Scientist: The target is the bacterial phosphocarrier protein HPr: MGYEPGMKFGEKRAPVSAQREVRITNKLGLHARPAAQFVKRANSFRSEIWIVKEGKRYSVASLIDVLRANLDCGATATLEAHGVDAEEALEQLEKLLAEFHEEDDV

The starting antibody Fv, numbered sequentially along each chain, is: VH: QVQLQQSGPRLVRPSQTLSLTCAISGDSISSDVSYVSWIRQSPSRGLEWLGRTIPQLPEKNDYAVSVKSRITVNPDTSRNQFTLQLNSVTPEDTALYYCARKEILVYEPSRTYWGQGTLVTVSS VL: QSALTQPASVSGSPGQSITISCTGTSSLIGDYSAVSWYQQHPDKAPKVLLYDVSKRPSGVSSRFSGSKSGNTASLTISGLQAEDQADYHCSSVDDNKNRVFGGGTKLTVL

Computed backbone of the complex, before any changes:
């Protein structure tokens, strides 16, 4: 029974930085409800997370910033994260982007 | 408790501009990121979504194709209200007009607040 | 003429089940499009009854259910009650981010 079956990995260790390129594939993009879901999921992680698009940085903690990023269908951007859970955060956010449904409010 | 109160004329002449106001009480229009919207209803056309904007991002507006050339939705944060302006009206614009507001971070769409409705008649 | 087609009226007796259809294009109803249903009583604003095809907001009875097959969405009301007498509108979002409503269905409870 090993002391090191990955248990040291991702625990209360030093923060790490991670990046992941993403592409928006849902037809209406990261609008309204998808944007709200993205912000809520991103805020559940301890890492600071940013969208980088066309040389600008947008905070995923800010719904206004996410909406300003104009992540329409076909858009590409880089997600950047810094924190103890940075890699998991980006993996989960990329998965969420791929799962969005096409629903909006009135 | 958030409430939306509509006001505006109930009779407008053809070719004039229809202007309606939706005043918000119980919350600031700018404290949360929200859509503010106008919807109308007539016997011949049923419910018609007209358009919306985000008061904190008024450059991000969406207007229905059928009225896009004639419509503007304007937030007014200093008066805690938003307006509908529909230019060059015809009798086909006769309808019951509703305003609505929805906080974008509140996922559940049943949390949309609606005004009481304003019946507008367009005739000579 | 709405791009979403509903029957103009349906009727049923208390305790019965009824289904209201909403037919549109692949872009409005098809595989990746969500569909909402609104209930509207006389002289009232519409309220969301179902969203994302079949999800019920809190406070909506489980007697209301929704489904989608191909380009047709369906609202089913089981155990019909007198207070279910209302207009029912289906809705979707088009490729221009415009919300589109069906023509509406008047439900009469006999």
């Amino acid at each position: 029974m090993g002391y090191e079956p990955g248990m040291k990995f991702g625990e209360k260790r030093a923060p790490v930085s991670a990046q992941r390129e993403v592409r928006i594939t849902n037809k209406l993009g990261l609008h309204a409800r998808p944007a709200a879901q993205f912000v809520k999921r991103a805020n559940s992680f301890r890492s600071e997370i940013w969208i980088v698009k066309e040389g600008k940085r947008y905070s995923v903690a800010s719904l206004i910033d996410v909406l300003r990023a104009n992540l329409d269908c076909g858009a590409t951007a880089t997600l950047e994260a810094h924190g103890v859970d940075a890699e998991e955060a980006l993996e989960q956010l990329e998965k969420l982007l791929a799962e969005f449904h096409e629903e909006d409010d009135v | 408790q958030v409430q939306l109160q509509q006001s505006g004329p109930r009779l407008v002449r053809p070719s004039q501009t229809l202007s309606l106001t939706c005043a918000i009480s119980g919350d600031s229009i700018s404290s949360d990121v929200s859509y503010v919207s106008w919807i109308r209803q007539s016997p011949s056309r049923g419910l018609e979504w007209l358009g919306r904007t985000i008061p904190q991002l008024p450059e991000k507006n969406d207007y229905a194709v059928s009225v896009k050339s004639r419509i503007t939705v304007n937030p007014d944060t200093s008066r805690n209200q938003f307006t509908l302006q529909l230019n060059s009206v015809t009798p086909e614009d006769t309808a019951l007009y509703y305003c609505a507001r929805k906080e974008i971070l509140v996922y559940e769409p049943s949390r949309t607040y609606w005004g009481q409705g304003t019946l507008v008649t367009v005739s000579s | 003429q709405s791009a979403l087609t509903q029957p103009a009226s349906v009727s049923g007796s208390p305790g019965q089940s009824i289904t209201i259809s909403c037919t549109g294009t692949s872009s409005l109803i098809g595989d990746y499009s969500a569909v909402s249903w609104y209930q509207q009583h006389p002289d009232k604003a519409p309220k969301v009854l179902l969203y994302d095809v079949s999800k019920r907001p809190s406070g909506v009875s489980s007697r209301f259910s929704g489904s989608k097959s191909g380009n047709t969405a369906s609202l089913t009301i089981s155990g019909l009650q007198a207070e279910d007498q209302a207009d029912y509108h289906c809705s979707s979002v088009d490729d221009n981010k415009n919300r589109v409503f069906g023509g509406g269905t008047k439900l009469t409870v006999l």

Every structure and outcome here is predicted, and none is measured.

What does VH Ser31Ala + Leu105Tyr do? Ser31 has no stable contact, while Leu105 rests against HPr Ala36 and Leu63.

Colleague: The prediction is essentially unchanged, so the starting design remains the incumbent. VH Tyr105 keeps both contacts and adds HPr Val39, and VH Ala31 stays unengaged. A larger ring seems tolerated there without helping.

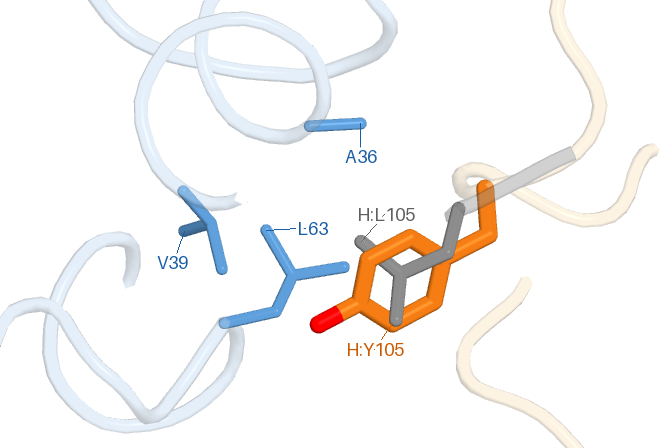
VH Leu105Tyr by HPr Ala36, Val39 and Leu63, with the old side chain gray, the new orange and target residues blue. These views use one predicted model apiece and draw its polar contacts as dashes; a bond that most other predictions lack is treated as absent in the text.

Scientist: And VH Tyr107Thr + VL Ser33Leu? The tyrosine touches HPr Gln37 and makes a backbone hydrogen bond to Arg33; the serine hydrogen-bonds to HPr Lys27.

Colleague: Neither gain nor loss is predicted. VH Thr107 grazes HPr Lys40, and VL Leu33 leans on HPr Lys27. New hydrogen bonds to HPr Asp105 may offset lost packing by VH Leu105.

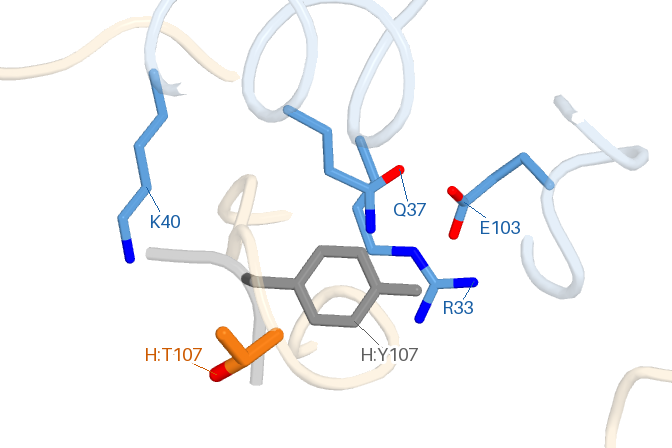
VH Tyr107Thr near HPr Arg33, Gln37 and Lys40.

Scientist: What about VH Lys102Asn + Tyr107Leu? Besides that tyrosine, it replaces a lysine that pairs with HPr Asp105 but sits near HPr's positive Arg33.

Colleague: It comes out level. VH Asn102 meets HPr Val106, and VH Leu107 meets HPr Gln37 and Lys40. Losing a salt bridge and relieving a repulsion may cancel out.

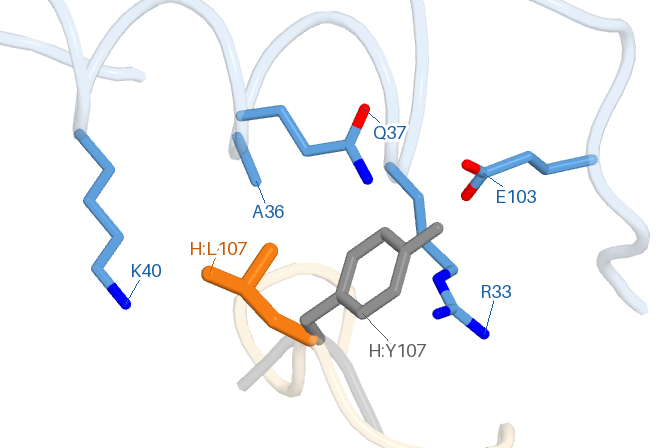
VH Tyr107Leu near HPr Arg33, Gln37 and Lys40.

Scientist: Take VH Val33Tyr + VL Ala34Gln. The valine contacts HPr Leu63 and Ile64; the alanine touches HPr Glu103 and bonds backbone to backbone with Glu102.

Colleague: That brings a large predicted loss. No reliable pose emerges, so contacts cannot explain it, though either bulkier side chain might crowd its site.

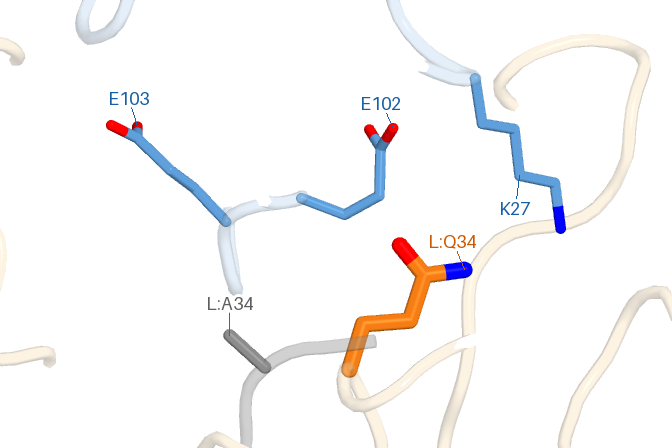
VL Ala34Gln with HPr Lys27, Glu102 and Glu103.

Scientist: How does VH Ala100Phe + Tyr107Trp fare? Ala100 has no lasting contact, and Tyr107 meets HPr Arg33 and Gln37.

Colleague: A predicted gain makes this the incumbent. VH Phe100 packs against HPr Val106, which loses its contacts with VH Ser37, Ile39 and Trp49. VH Trp107 lies against HPr Arg33, and VH Leu105 reaches HPr Lys40. Aromatic rings suit both valine and arginine, so either change could be responsible.

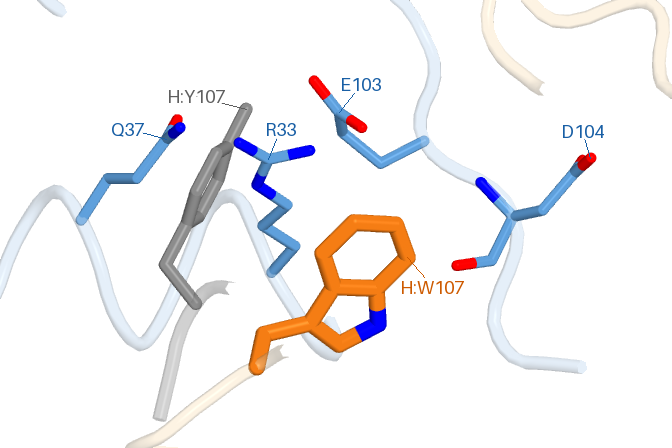
VH Tyr107Trp near HPr Arg33, Gln37 and Asp104.

Scientist: From there, VH Trp107Phe + VL Tyr32Asp? The tryptophan covers HPr Arg33, while the tyrosine only brushes HPr Lys27 and Glu102.

Colleague: The prediction hardly moves. VH Phe107 lies by HPr Lys40 and Asn43. A backbone bond from VL Asp32 to HPr Glu102 perhaps compensates for VH Leu105 releasing HPr Lys40.

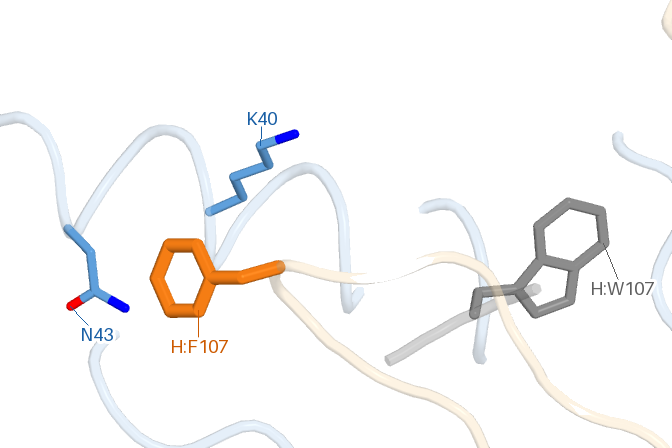
VH Trp107Phe near HPr Lys40 and Asn43, with the old binder overlaid on the new pose.

Scientist: And VH Arg52Asn + VL Ser33Lys? The arginine forms a salt bridge with HPr Asp105, and the serine skims HPr Glu102.

Colleague: It ties with the incumbent. VH Asn52 has no stable partner, while VL Lys33 settles against HPr Glu102. That bridge appears dispensable, or else the lysine compensates.

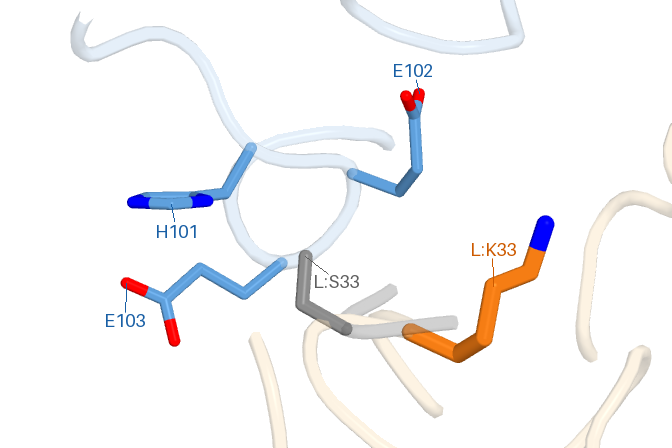
VL Ser33Lys near HPr His101, Glu102 and Glu103.

Scientist: What happens with VH Leu57Asp + Lys60Leu? The leucine contacts HPr Ile64, Leu67 and Arg68; the lysine touches HPr Leu67 and hydrogen-bonds to Asn70.

Colleague: There is a predicted gain, and both changes carry forward. VH Asp57 forms a salt bridge with HPr Arg68, while VH Leu60 covers HPr Leu67 and Arg68. Together they plausibly match this helix better, answering its charge while preserving nonpolar packing.

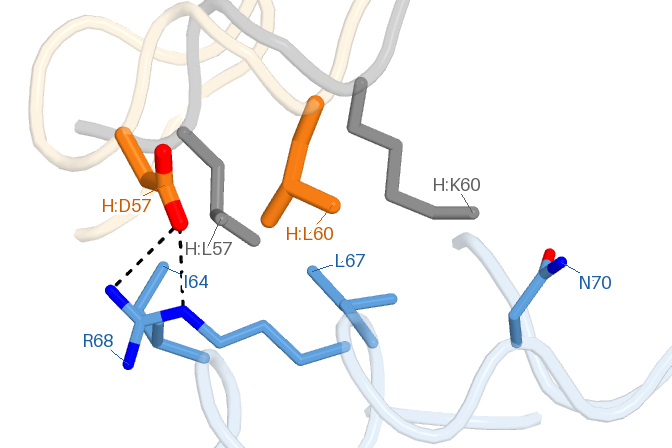
VH Leu57Asp + Lys60Leu near HPr Ile64, Leu67, Arg68 and Asn70.

Scientist: Consider VH Leu105Tyr + VL Tyr32Asp. The leucine now contacts HPr Ala36, Lys40 and Leu63; the VL tyrosine just reaches HPr Glu102.

Colleague: No real difference is predicted. VH Tyr105 only grazes HPr Ala36, and VL Asp32 is unengaged. New contacts, including a salt bridge from VH Lys102 to HPr Asp104, may balance the lost packing.

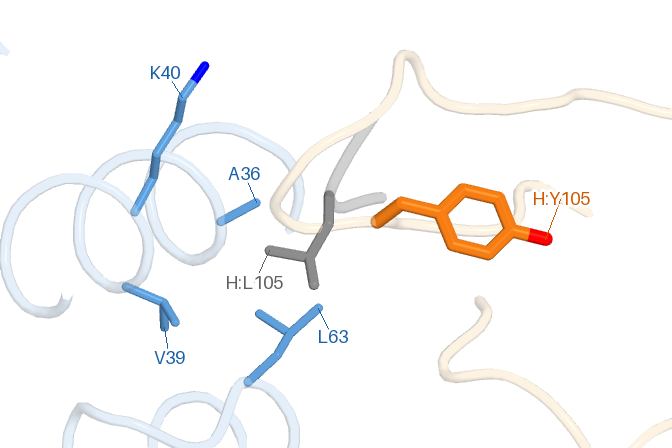
VH Leu105Tyr near HPr Ala36, Lys40 and Leu63.

Scientist: And VH Arg52Thr + Leu105His, replacing that same leucine and the arginine paired with HPr Asp105?

Colleague: The predicted loss is large. VH Thr52 holds nothing, and VH His105 scarcely meets HPr Ala36. Polar histidine may suit this patch poorly, but earlier designs shed similar contacts without harm, so the explanation is incomplete.

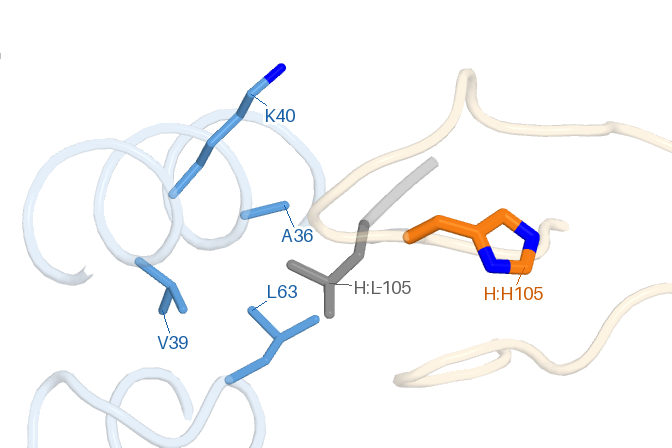
VH Leu105His near HPr Ala36, Lys40 and Leu63.

Scientist: What of VH Trp107Asp + VL Val93Glu? The tryptophan touches HPr Arg33 and Asp104; the valine touches HPr Leu28 and makes a backbone bond to Lys27.

Colleague: That gives a predicted loss. VH Asp107 pairs with HPr Lys40, and VL Glu93 keeps the valine's contacts but approaches HPr Asp105. Repulsion there could contribute, as could VH Ile104 and Leu105 leaving HPr Leu63.

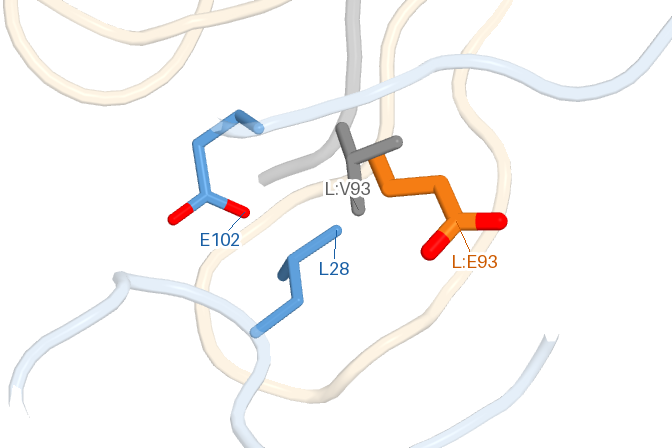
VL Val93Glu near HPr Leu28 and Glu102.

Scientist: How about VH Trp107Phe + Arg111Lys? Trp107 still meets HPr Arg33 and Asp104, while Arg111 has no regular partner.

Colleague: This becomes the incumbent, with a predicted gain. VH Phe107 contacts HPr Arg33 and Val106, VH Pro109 also reaches that valine, and VH Lys102 bridges to HPr Asp105. The smaller ring may accommodate HPr's tail better. Yet it brought no gain alongside VL Tyr32Asp, and VH Lys111, though unengaged, could act indirectly.

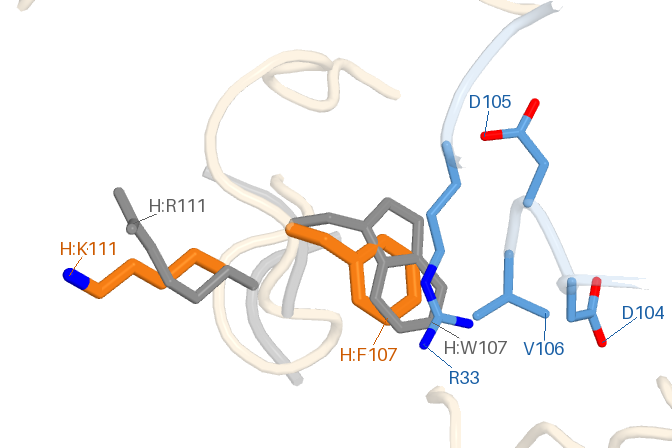
VH Trp107Phe + Arg111Lys with HPr Arg33, Asp105 and Val106.

Scientist: And VL Tyr32Asp + Pro57Ser? Here the tyrosine rests on HPr Lys27 and Glu102; the proline has no stable contact.

Colleague: A loss is predicted. The pose shifts, VL Asp32 merely brushes HPr His101, and VH Arg52 loses its salt bridge. Since the aspartate was tolerated earlier, either the tyrosine matters more now or replacing the proline does harm.

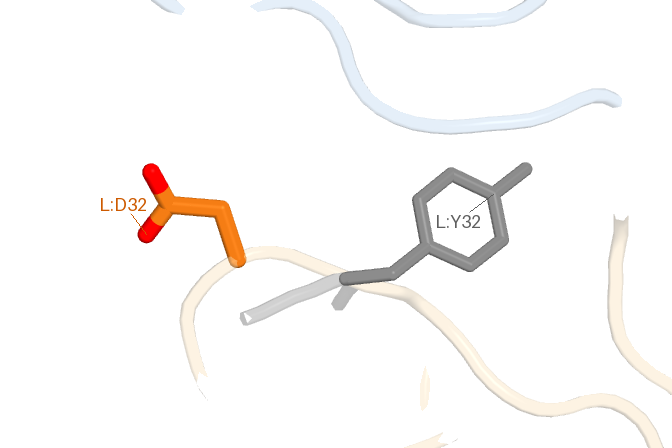
VL Tyr32Asp, with the old binder overlaid on the new pose and no HPr residue near enough to draw.

Scientist: What does VH Leu105Ile + VL Ser36Arg do? The leucine spans HPr Ala36, Val39, Lys40 and Leu63; the serine hydrogen-bonds to HPr Asp104.

Colleague: It yields a predicted loss. VH Ile105 retains only HPr Leu63. VL Arg36 bonds to the backbone of HPr Val106, while VH Lys102 loses bonds to the tail. Isoleucine's branching may fit poorly, or arginine may displace the lysine.

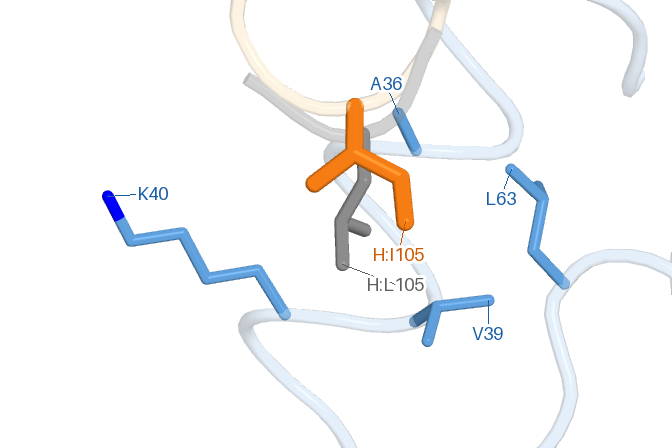
VH Leu105Ile near HPr Ala36, Val39, Lys40 and Leu63.

Scientist: Take VH Asp57Trp + Leu60Gln. The aspartate pairs with HPr Arg68, and the leucine covers HPr Ile64, Leu67 and Arg68.

Colleague: A large predicted loss follows. VH Trp57 lies against HPr Leu67 and Arg68, but the salt bridge is gone and VH Gln60 disengages. Bulk apparently cannot replace the combination of charge and nonpolar packing.

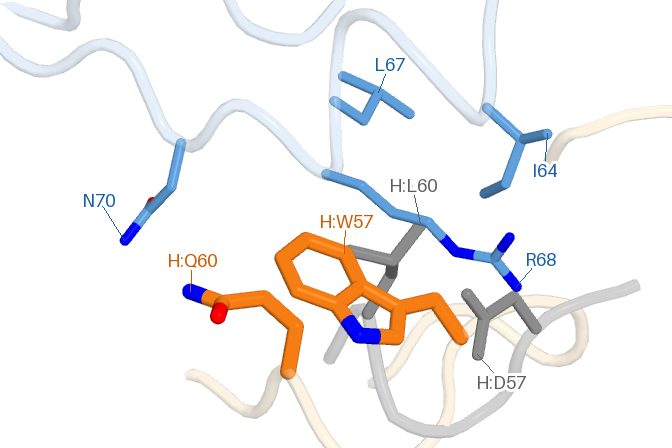
VH Asp57Trp + Leu60Gln near HPr Ile64, Leu67 and Arg68.

Scientist: And VH Ile104Asn + VL Ser27Gln? The isoleucine contacts HPr Ala32 and Leu63; the serine's backbone bonds to HPr Lys27.

Colleague: The design suffers a large predicted loss. VL Gln27 keeps its bond, but VH Asn104 loses contact and the pose shifts. Removing a hydrophobic anchor is the likelier cause.

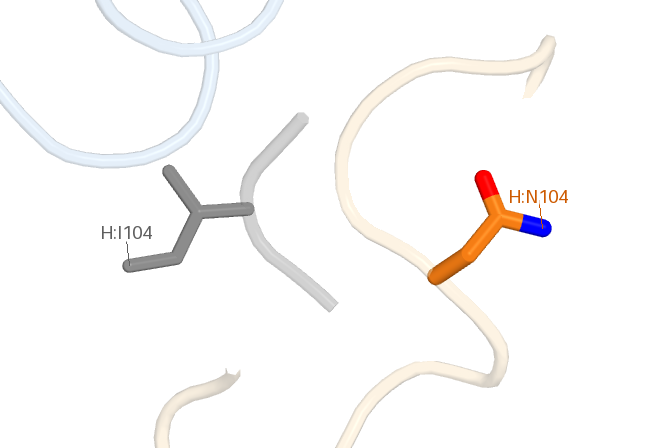
VH Ile104Asn, with the old binder overlaid on the new pose and no HPr residue near enough to draw.

Scientist: What about VL Asp52Tyr + Asp94Trp? Asp52 pairs with HPr Arg33 and bonds to the backbone of HPr Asp104; VL Asp94 skims HPr Lys27 and Leu28.

Colleague: The predicted loss is again large. VL Tyr52 meets HPr His101 and Glu103 instead, and VL Trp94 grazes HPr Lys27. The missing salt bridge probably matters, though neither change is isolated.

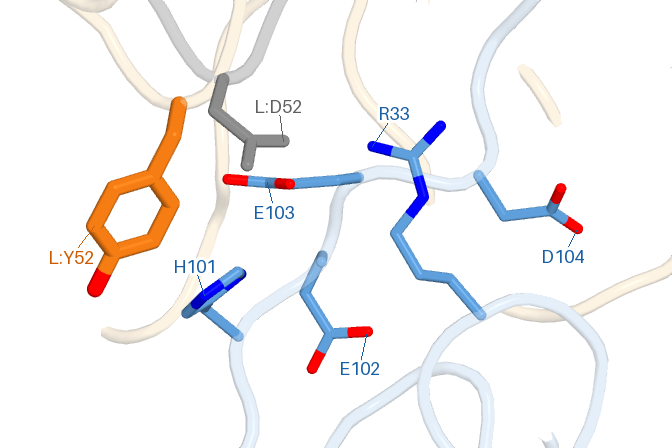
VL Asp52Tyr near HPr Arg33, His101, Glu103 and Asp104.

Scientist: Which design is best overall?

Colleague: The one carrying VH Leu57Asp + Lys60Leu + Ala100Phe + Tyr107Phe + Arg111Lys, with a large predicted gain over the start and a confidently modelled interface: VH: QVQLQQSGPRLVRPSQTLSLTCAISGDSISSDVSYVSWIRQSPSRGLEWLGRTIPQDPELNDYAVSVKSRITVNPDTSRNQFTLQLNSVTPEDTALYYCFRKEILVFEPSKTYWGQGTLVTVSS VL: QSALTQPASVSGSPGQSITISCTGTSSLIGDYSAVSWYQQHPDKAPKVLLYDVSKRPSGVSSRFSGSKSGNTASLTISGLQAEDQADYHCSSVDDNKNRVFGGGTKLTVL

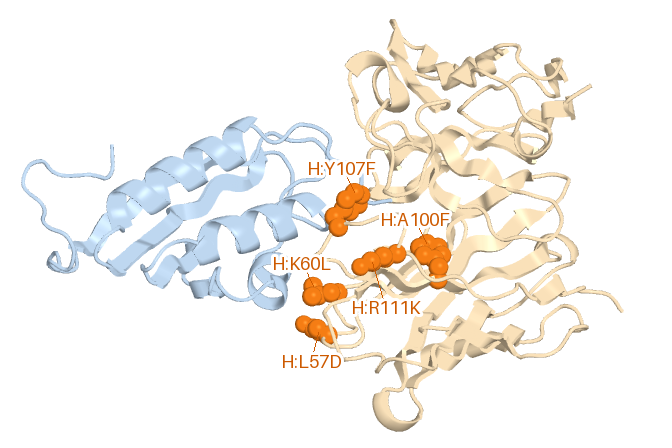
The final complex, with HPr pale blue, the binder pale orange and changed side chains as orange spheres.

Scientist: So what does HPr want from a binder?

Colleague: The predictions favor nonpolar side chains against its helices: valine at VH 33, isoleucine at VH 104 and leucines at VH 60 and 105. They also favor complementary charges, with VH Asp57 facing HPr Arg68, VL Asp52 facing HPr Arg33, and VL Asp95 facing HPr Lys27. VH Arg52, VH Lys102 and VL Arg99 meet the acidic tail, whose terminal valine lies against VH Phe107 and Pro109.

They disfavor polar replacements at VH 104 and 105, glutamine at VH 60, aromatics in place of the arginine-facing aspartates, added negative charge near the tail, and enlarging VH 33 and VL 34 together. Because the changes come in pairs, each single-position preference remains an inference.